# Shaping a minibinder against a CheW-like protein

A single tryptophan sits on a strand at one end of this binding site, which continues past a threonine-rich loop to a stretch of largely hydrophobic side chains. The target is a CheW-like domain-containing protein from Endozoicomonas, possibly just one domain of it, and the binder was a 63-residue miniprotein.

Target sequence: MTDARKISSLLIPMQQKPLLVPAACVVDIVDYTRPSGKEQTEDWYLGDVVWRGLQIPLIAFERLNQRRFAEFSASARLAVLNTVTEGTEIPFYAIVIQGVPQPLELLPADLQTTEGELGIADRMQVTVNQLPCCIPNFELVDQKLKTLRLNEDHPKDTALA

Starting binder: MTDEELEERLARAADEGEIPAELFDPETGELDMEAYFAFRRALRRVLRRFLNEYLGDESFEDR

The predicted pose of the binder on its target:
């Protein structure tokens, strides 16, 4: 191959449409562990989990999109993701996923953007081999986590709390 | 290994969808923040290519 145009990607099973992400966004897939935390101010924030000795936030991605998320699922696993936004101090977070992601090697012709309603944490809807999936809005997720951590440091500083 | 050789390894790992062992100190397990930032820069380039070149979404900044 004269030019590596493929992007190694993961199709991540969710309770709703699967997510499609570049593989480098996902650092690890681990068994579900029960999160801990003192007070939950947002329904999408499930608490913190420990991964490699780091305490990282666990989120329900579906709840960021204001969709149903069942807290008990036999297939639940955690995906640990990198943050991507420049200047973000949190290096990793986890999302609850449903089963084992499928690796894909993508070329541009493998993707078609589709029309449809986007949740606030969706960047785009696409099809891969006619399977509908969503591209997450990583920058929005990073920003939600930043706001969450600022509120935990100063719980009475927000005008809307 | 030179800083340039490390950065090239981190970029290749991001392109291949692999997490390099260099992010973590082998003795302490602590995250090496300099290596992490280099890896995140490489990850951002992959993500920009994914969003801009594959999907035509130019709203993602690579700076």

All structures and binding outcomes here were predicted by computer, not measured.

At the start, the binder's second helix lay along the site, with Tyr36 and Arg40 at the target's Thr83–Phe92 loop and Tyr54 near its Leu106 and Leu111. Flanking binder loops reached the target's Trp51 and Arg123. At each step, a script made substitutions in the running best binder.

## Step 1: arginine 40 to glutamate, leucine 47 to glutamine, arginine 63 to glutamine

This variant was predicted to bind the target far worse than the running best. Arg40 had hydrogen-bonded to the target's Thr83 and Thr88, Leu47 had rested on its Pro22, Val84 and Phe138, and Arg63 had only grazed it. No reliable placement emerged afterward, perhaps because a hydrogen-bond donor and a hydrophobic anchor went together.

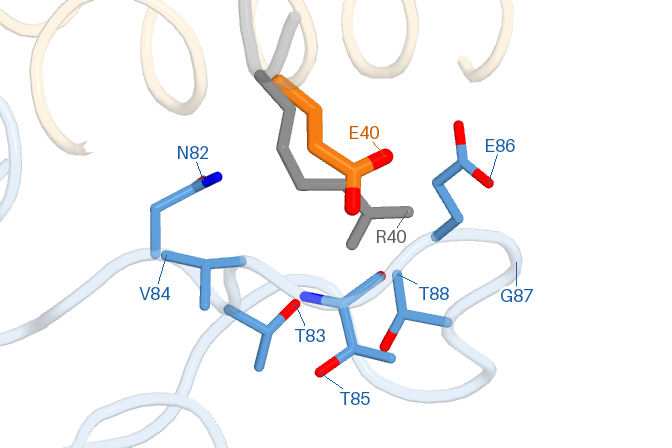
Arginine 40 to glutamate beside target residues Asn82 to Thr88, with the old side chain gray, the new one orange and the target blue. Only one of the repeated predictions is pictured each time, with dashes for its possible hydrogen bonds; the text follows the consensus of the predictions, so the two can differ.

## Step 2: leucine 55 to valine

Think of this substitution as neutral for predicted binding; it was not kept. Near the end of the second helix, the shorter valine still met the target's Met124 and Ile135 but lost its Leu111. The binder's Phe50 gained the target's Leu106, possibly compensating.

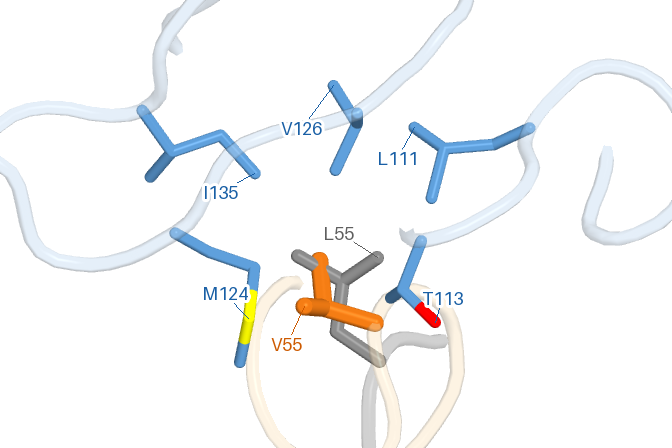
Leucine 55 to valine, with target Leu111, Met124 and Ile135.

## Step 3: phenylalanine 39 to leucine, arginine 40 to leucine, glutamate 61 to arginine

In the model, this trio seemed unfavorable to binding. Leu40 still touched the target's Val84, but its hydrocarbon side chain could not replace arginine's hydrogen bonds, a plausible cost. Positions 39 and 61 went from faint contact to nothing steady.

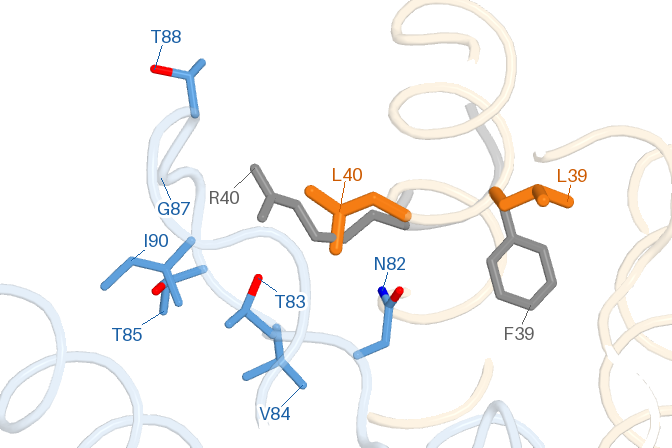
Arginine 40 to leucine and phenylalanine 39 to leucine, near target Asn82, Thr83 and Val84.

## Step 4: tyrosine 36 to lysine

This substitution enhanced predicted affinity and was carried forward. Like tyrosine, lysine lay against the target's Pro91 and Phe92 and bonded to the Pro91 backbone, but its other hydrogen bond moved from Thr83 to Asn82. The binder's Arg40 gained a bond to the Thr83 backbone, and its Met33 and Phe39 made new contacts. A slender, flexible donor may have let its neighbors settle closer.

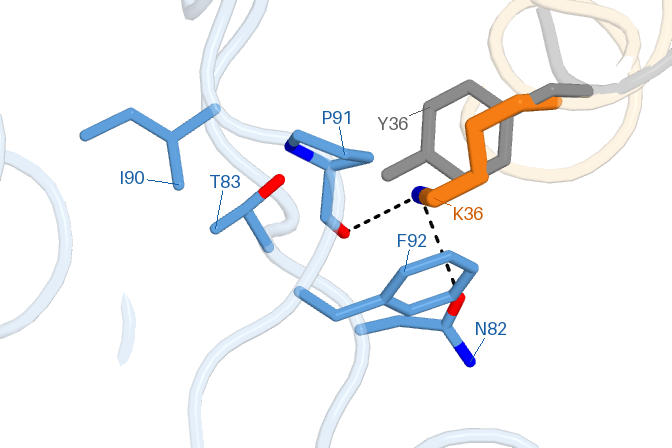
Tyrosine 36 to lysine, with target Asn82, Thr83, Pro91 and Phe92.

## Step 5: leucine 43 to phenylalanine

In a word, the prediction was worse. From the middle of the helix, phenylalanine touched the same target residues as leucine: Ala24, Cys25, Asn82 and Val84. However, the binder's Phe24 lost the target's Phe92 and its Val46 lost Pro22, suggesting that the bulky ring disturbed packing elsewhere.

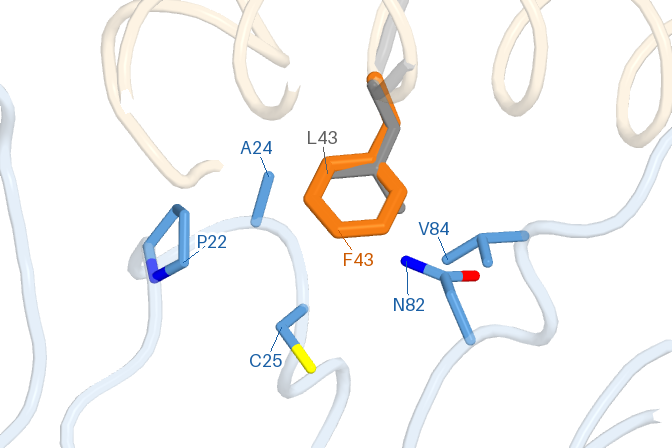
Leucine 43 to phenylalanine, among target Ala24, Cys25, Asn82 and Val84.

## Step 6: isoleucine 19 to leucine, phenylalanine 24 to tyrosine, arginine 40 to leucine

The resulting variant was a far worse predicted binder than the running best. In the binder's loop, Leu19 spread from the target's Val27 onto Trp51, Arg52 and Phe92, the patch that Phe24 had covered and Tyr24 largely left. Leu40 again gave up arginine's hydrogen bonds to the target's loop. Either loss could have mattered.

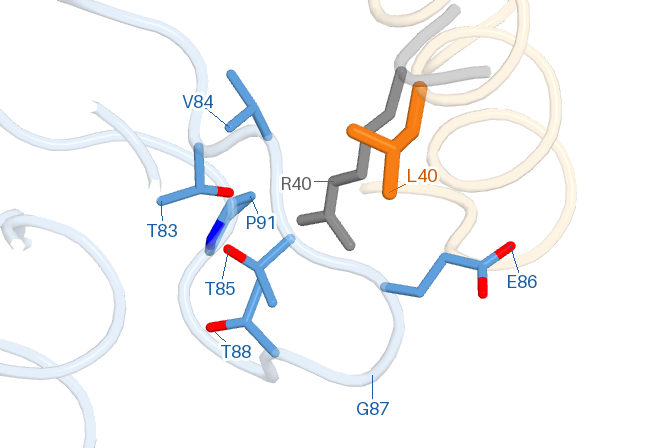
Arginine 40 to leucine, against the target loop including Thr83, Val84, Glu86 and Thr88.

## Step 7: phenylalanine 37 to tyrosine, leucine 51 to phenylalanine, phenylalanine 60 to valine

Think of these as a downgrade to modelled binding. Position 37 remained marginal, and Phe51 added the target's Ile135 to its Arg123 contact. In the binder's tail, though, Val60 scarcely reached Arg123 and lost the target's Glu139, so the larger ring may have provided useful cover.

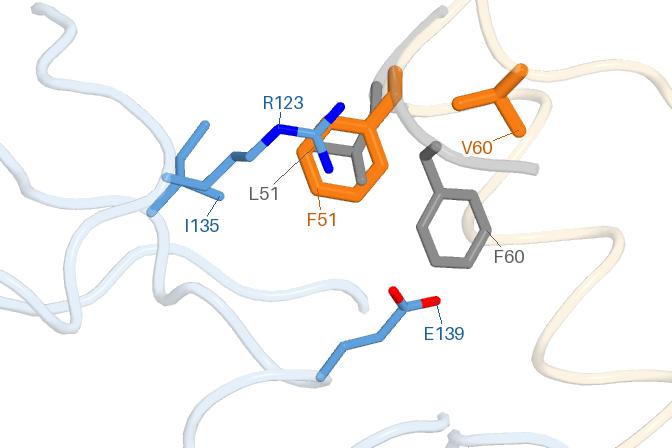
Leucine 51 to phenylalanine and phenylalanine 60 to valine, with target Arg123, Ile135 and Glu139.

## Step 8: phenylalanine 24 to tyrosine, arginine 44 to asparagine, glutamate 53 to lysine

Placed in the running best, this set seemed strongly unfavorable to predicted binding. Tyr24 kept the target's Arg52 but lost Trp51 and Phe92, hinting that a hydroxyl suited this aromatic patch poorly. Neutral Asn44 still bonded to the target's Val84 backbone but forfeited a salt bridge with Glu139. Lys53 made only glancing contacts.

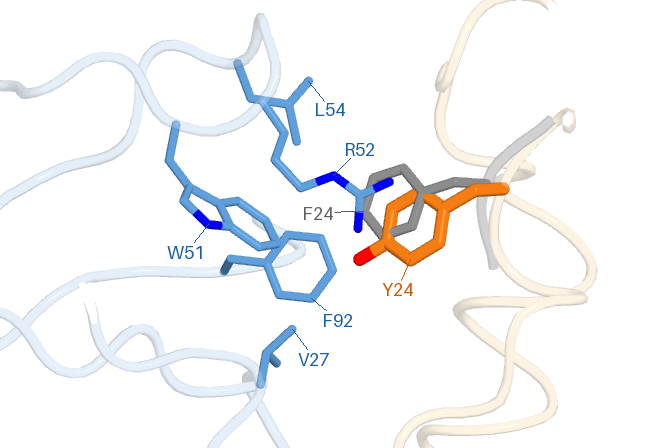
Phenylalanine 24 to tyrosine, with target Trp51, Arg52 and Phe92.

## Step 9: leucine 31 to isoleucine, leucine 47 to tyrosine, arginine 63 to leucine

Together these diminished computed affinity. Tyr47 hydrogen-bonded to the target's backbone at Pro136 and Phe138 but left Pro22 and Val84, perhaps a poor exchange for hydrophobic packing. Ile31 traded the target's Pro91 for Trp51, while Leu63 found no steady partner.

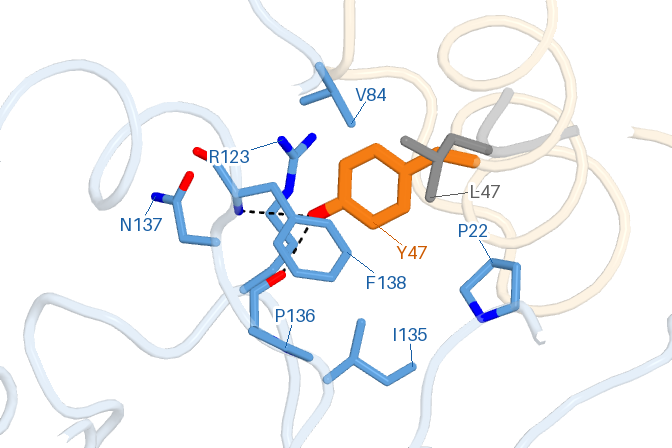
Leucine 47 to tyrosine, with target Pro22, Val84, Pro136 and Phe138.

## Step 10: leucine 31 to glutamate, arginine 49 to aspartate, leucine 55 to alanine

The short verdict on predicted binding was much worse. Charged Glu31 lost the target's Pro91 and Phe92. Asp49 lost a bond to the target's Lys6 backbone and hardly met Ile7. Tiny Ala55 kept only Met124 from the target's hydrophobic patch. All three thinned the interface, so the blame could not be assigned.

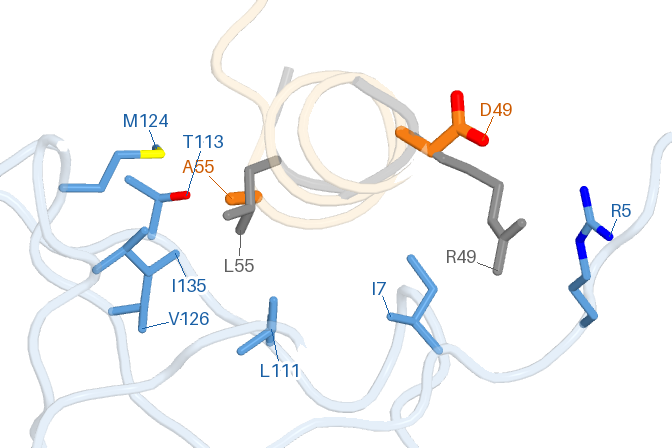
Leucine 55 to alanine and arginine 49 to aspartate, near target Ile7, Leu111, Met124 and Ile135.

## Step 11: phenylalanine 37 to glutamate, leucine 43 to isoleucine, phenylalanine 50 to leucine

This variant was predicted to be a better binder and became the running best. Glu37 replaced a faint contact with a hydrogen bond to the target's Gly87 backbone. Ile43 retained the target's Ala24 and Asn82, and Leu50 its Ile7, Pro22 and Ile135, though both shed other contacts. The binder's Leu51 now reached Ile135 too. Compact side chains may have seated the helix better, but no substitution was tested alone.

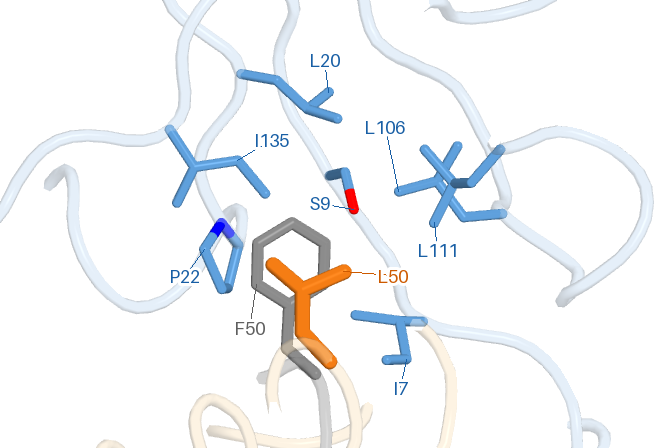
Phenylalanine 50 to leucine, with target Ile7, Leu20, Pro22 and Ile135.

## Step 12: leucine 47 to arginine, arginine 49 to valine, aspartate 57 to glutamate

Think of this group as a steep downgrade in predicted binding. Arg47 brought charge between the target's Val84 and Phe138, probably an uncomfortable setting, and swapped Pro22 for Cys25. Val49 lost arginine's backbone bond and its contact with the target's Ile7. Glu57 preserved the salt bridge to the target's Arg123 but left Met124.

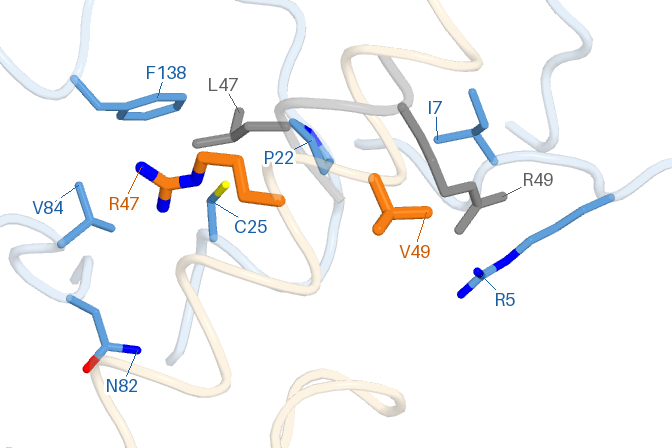
Leucine 47 to arginine and arginine 49 to valine, with target Ile7, Pro22, Val84 and Phe138.

## Step 13: lysine 36 to tyrosine, arginine 40 to lysine, arginine 63 to glutamate

These seemed unfavorable to modelled binding. Tyr36 reversed step 4, bonding to the target's Thr83 instead of Asn82. Lys40 kept the positive charge, but a bond to the target's Thr85 backbone replaced arginine's network with Thr83, Thr88 and Ile90, suggesting that the broad guanidinium group mattered. Glu63 also sat near the target's like-charged Glu86.

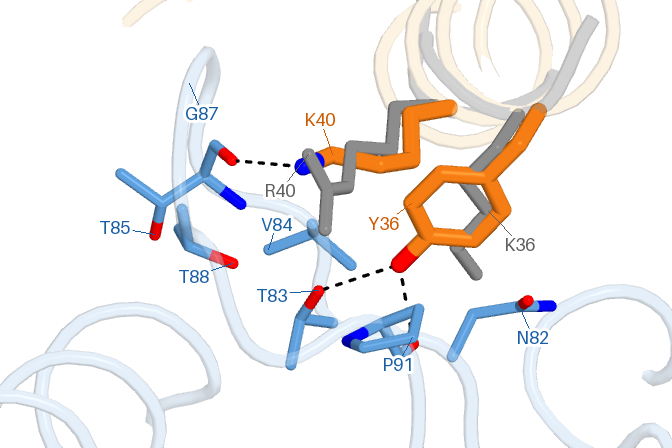
Arginine 40 to lysine and lysine 36 to tyrosine, with target Asn82, Thr83, Thr85 and Pro91.

## Step 14: isoleucine 19 to threonine, leucine 31 to valine, serine 59 to threonine

These loop substitutions enhanced predicted affinity, and all were carried forward. Each kept its target partners: Val27 for Thr19, Pro91 and Phe92 for Val31, and a hydrogen bond to Arg123 for Thr59. The binder's Lys36 even lost the target's Phe92, so the contacts did not explain the gain.

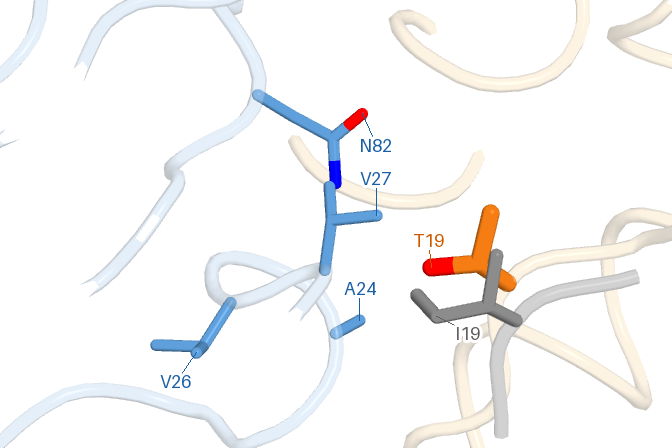
Isoleucine 19 to threonine, near target Val26 and Val27.

## Step 15: valine 31 to leucine, lysine 36 to methionine, alanine 38 to arginine

Summed up briefly, predicted binding was far worse. Leu31 kept the same partners, and position 38 still had none. Met36 lay against the target's Asn82, Pro91 and Phe92 without lysine's hydrogen bonds. Since tyrosine and lysine had both supplied a donor here, its absence was a likely contributor.

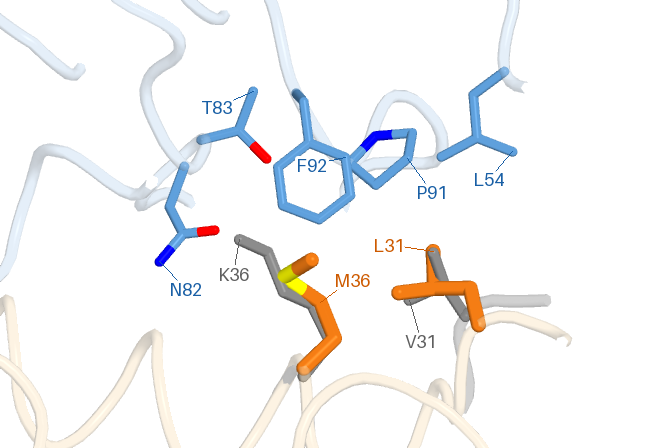
Lysine 36 to methionine and valine 31 to leucine, with target Asn82, Pro91 and Phe92.

## Step 16: threonine 19 to glutamate, isoleucine 43 to arginine, aspartate 57 to valine

Against the target, this variant was predicted to fare far worse than the running best. The binder adopted a different pose. Glu19 lost the target's Val27, and Val57 lost the Arg123 salt bridge. Arg43 bonded to the target's Ala24 backbone but left Val84; its length and charge may have helped displace the helix.

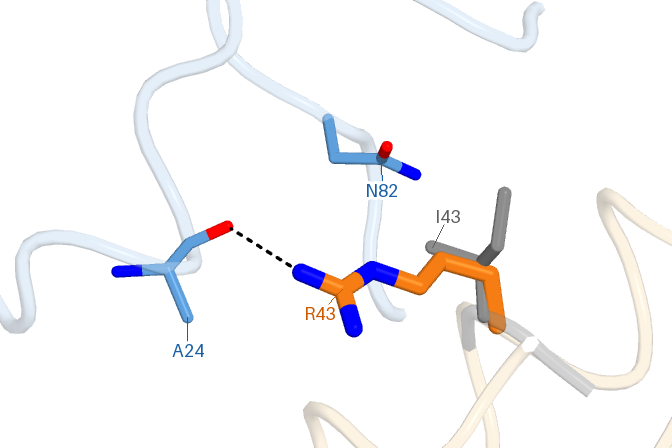
Isoleucine 43 to arginine beside target Ala24 and Asn82, with the old binder laid onto the new pose.

## Step 17: leucine 47 to methionine

Think of this as a neutral change to computed binding, and it was not adopted. Methionine held the target's Phe138 and exchanged Pro22 for Val84. A flexible hydrophobic chain apparently served about as well as leucine.

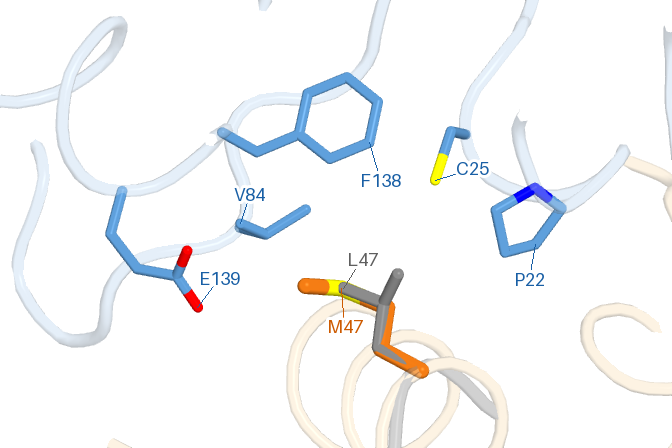
Leucine 47 to methionine, with target Pro22, Val84 and Phe138.

## Step 18: aspartate 15 to serine, glutamate 16 to tyrosine, valine 46 to isoleucine

This combination seemed strongly unfavorable to predicted binding. Positions 15 and 16, in the first helix, lost only slight contacts with the target's Ser8, and Ile46 stayed on its Pro22. The binder's Thr19 shifted toward the target's Trp51 and Arg52, but these changes did not clearly account for so large a drop.

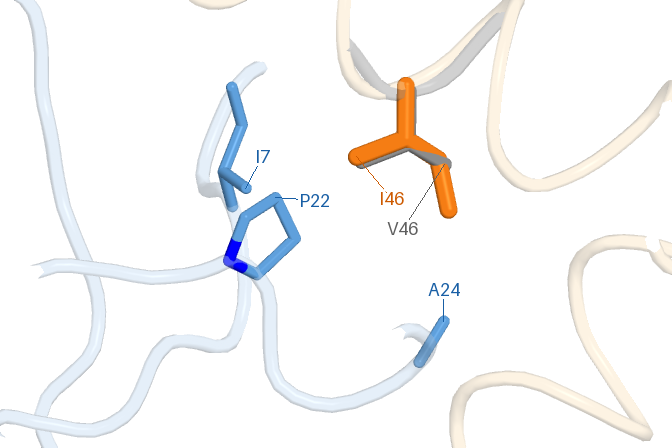
Valine 46 to isoleucine, with target Ile7, Pro22 and Ala24.

## Step 19: aspartate 15 to glutamate, glutamate 37 to phenylalanine, aspartate 62 to glutamate

These left predicted affinity about intact and were not kept. Positions 15 and 62 stayed peripheral. Phe37 gave up the target's Glu86 and the Gly87 backbone bond, while the binder's Val31, Met33 and Lys36 gained contacts. The Gly87 bond therefore looked dispensable.

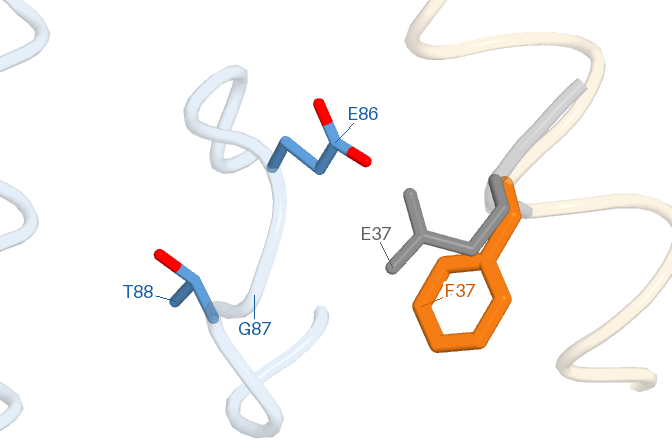
Glutamate 37 to phenylalanine, beside target Glu86, Gly87 and Thr88.

## What this target wants from a binder

The overall best design came from step 14. It carried Thr19, Val31, Lys36, Glu37, Ile43, Leu50 and Thr59, had a confidently modelled interface, and was predicted to bind far better than the start.

Final binder: MTDEELEERLARAADEGETPAELFDPETGEVDMEAKEAFRRAIRRVLRRLLNEYLGDETFEDR

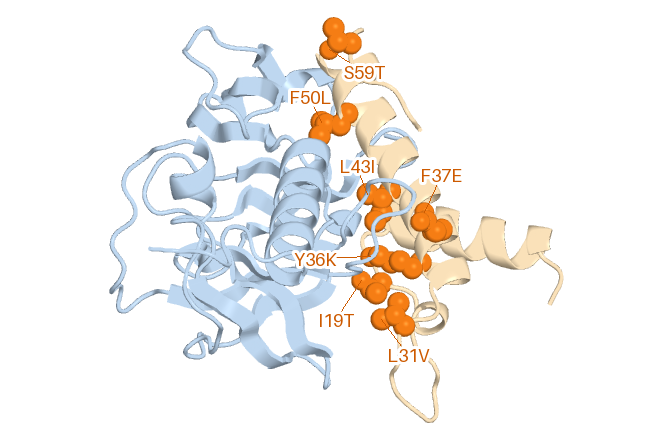
The final complex, with the target pale blue, the binder pale orange and side chains that differ from the start as orange spheres.

At the target's Asn82 and the loop after it, the predictions favored hydrogen-bond donors. Lysine at binder position 36 gave the only gain traced to a single substitution. Every variant lacking Arg40 fared worse, although each carried other changes too.

Along the second helix, they favored moderately sized hydrophobic side chains: isoleucine or leucine at 43, leucine or methionine at 47, leucine at 50, and leucine or valine at 55. The binder's Tyr54, never varied, covered the target's Ile7, Leu106 and Leu111. On the flanks, the best design kept Phe24 against the target's Trp51 and Phe92, small side chains at 19 and 31, Arg44 and Arg49 bonding to target backbone, and Asp57, Thr59 and Phe60 around the target's Arg123.

The predictions disfavored phenylalanine at 43. Less certainly, because these came in groups, they also disfavored charge at 19, 31, 43 or 47, tyrosine at 24 or 47, alanine at 55, and removing the donor at 36.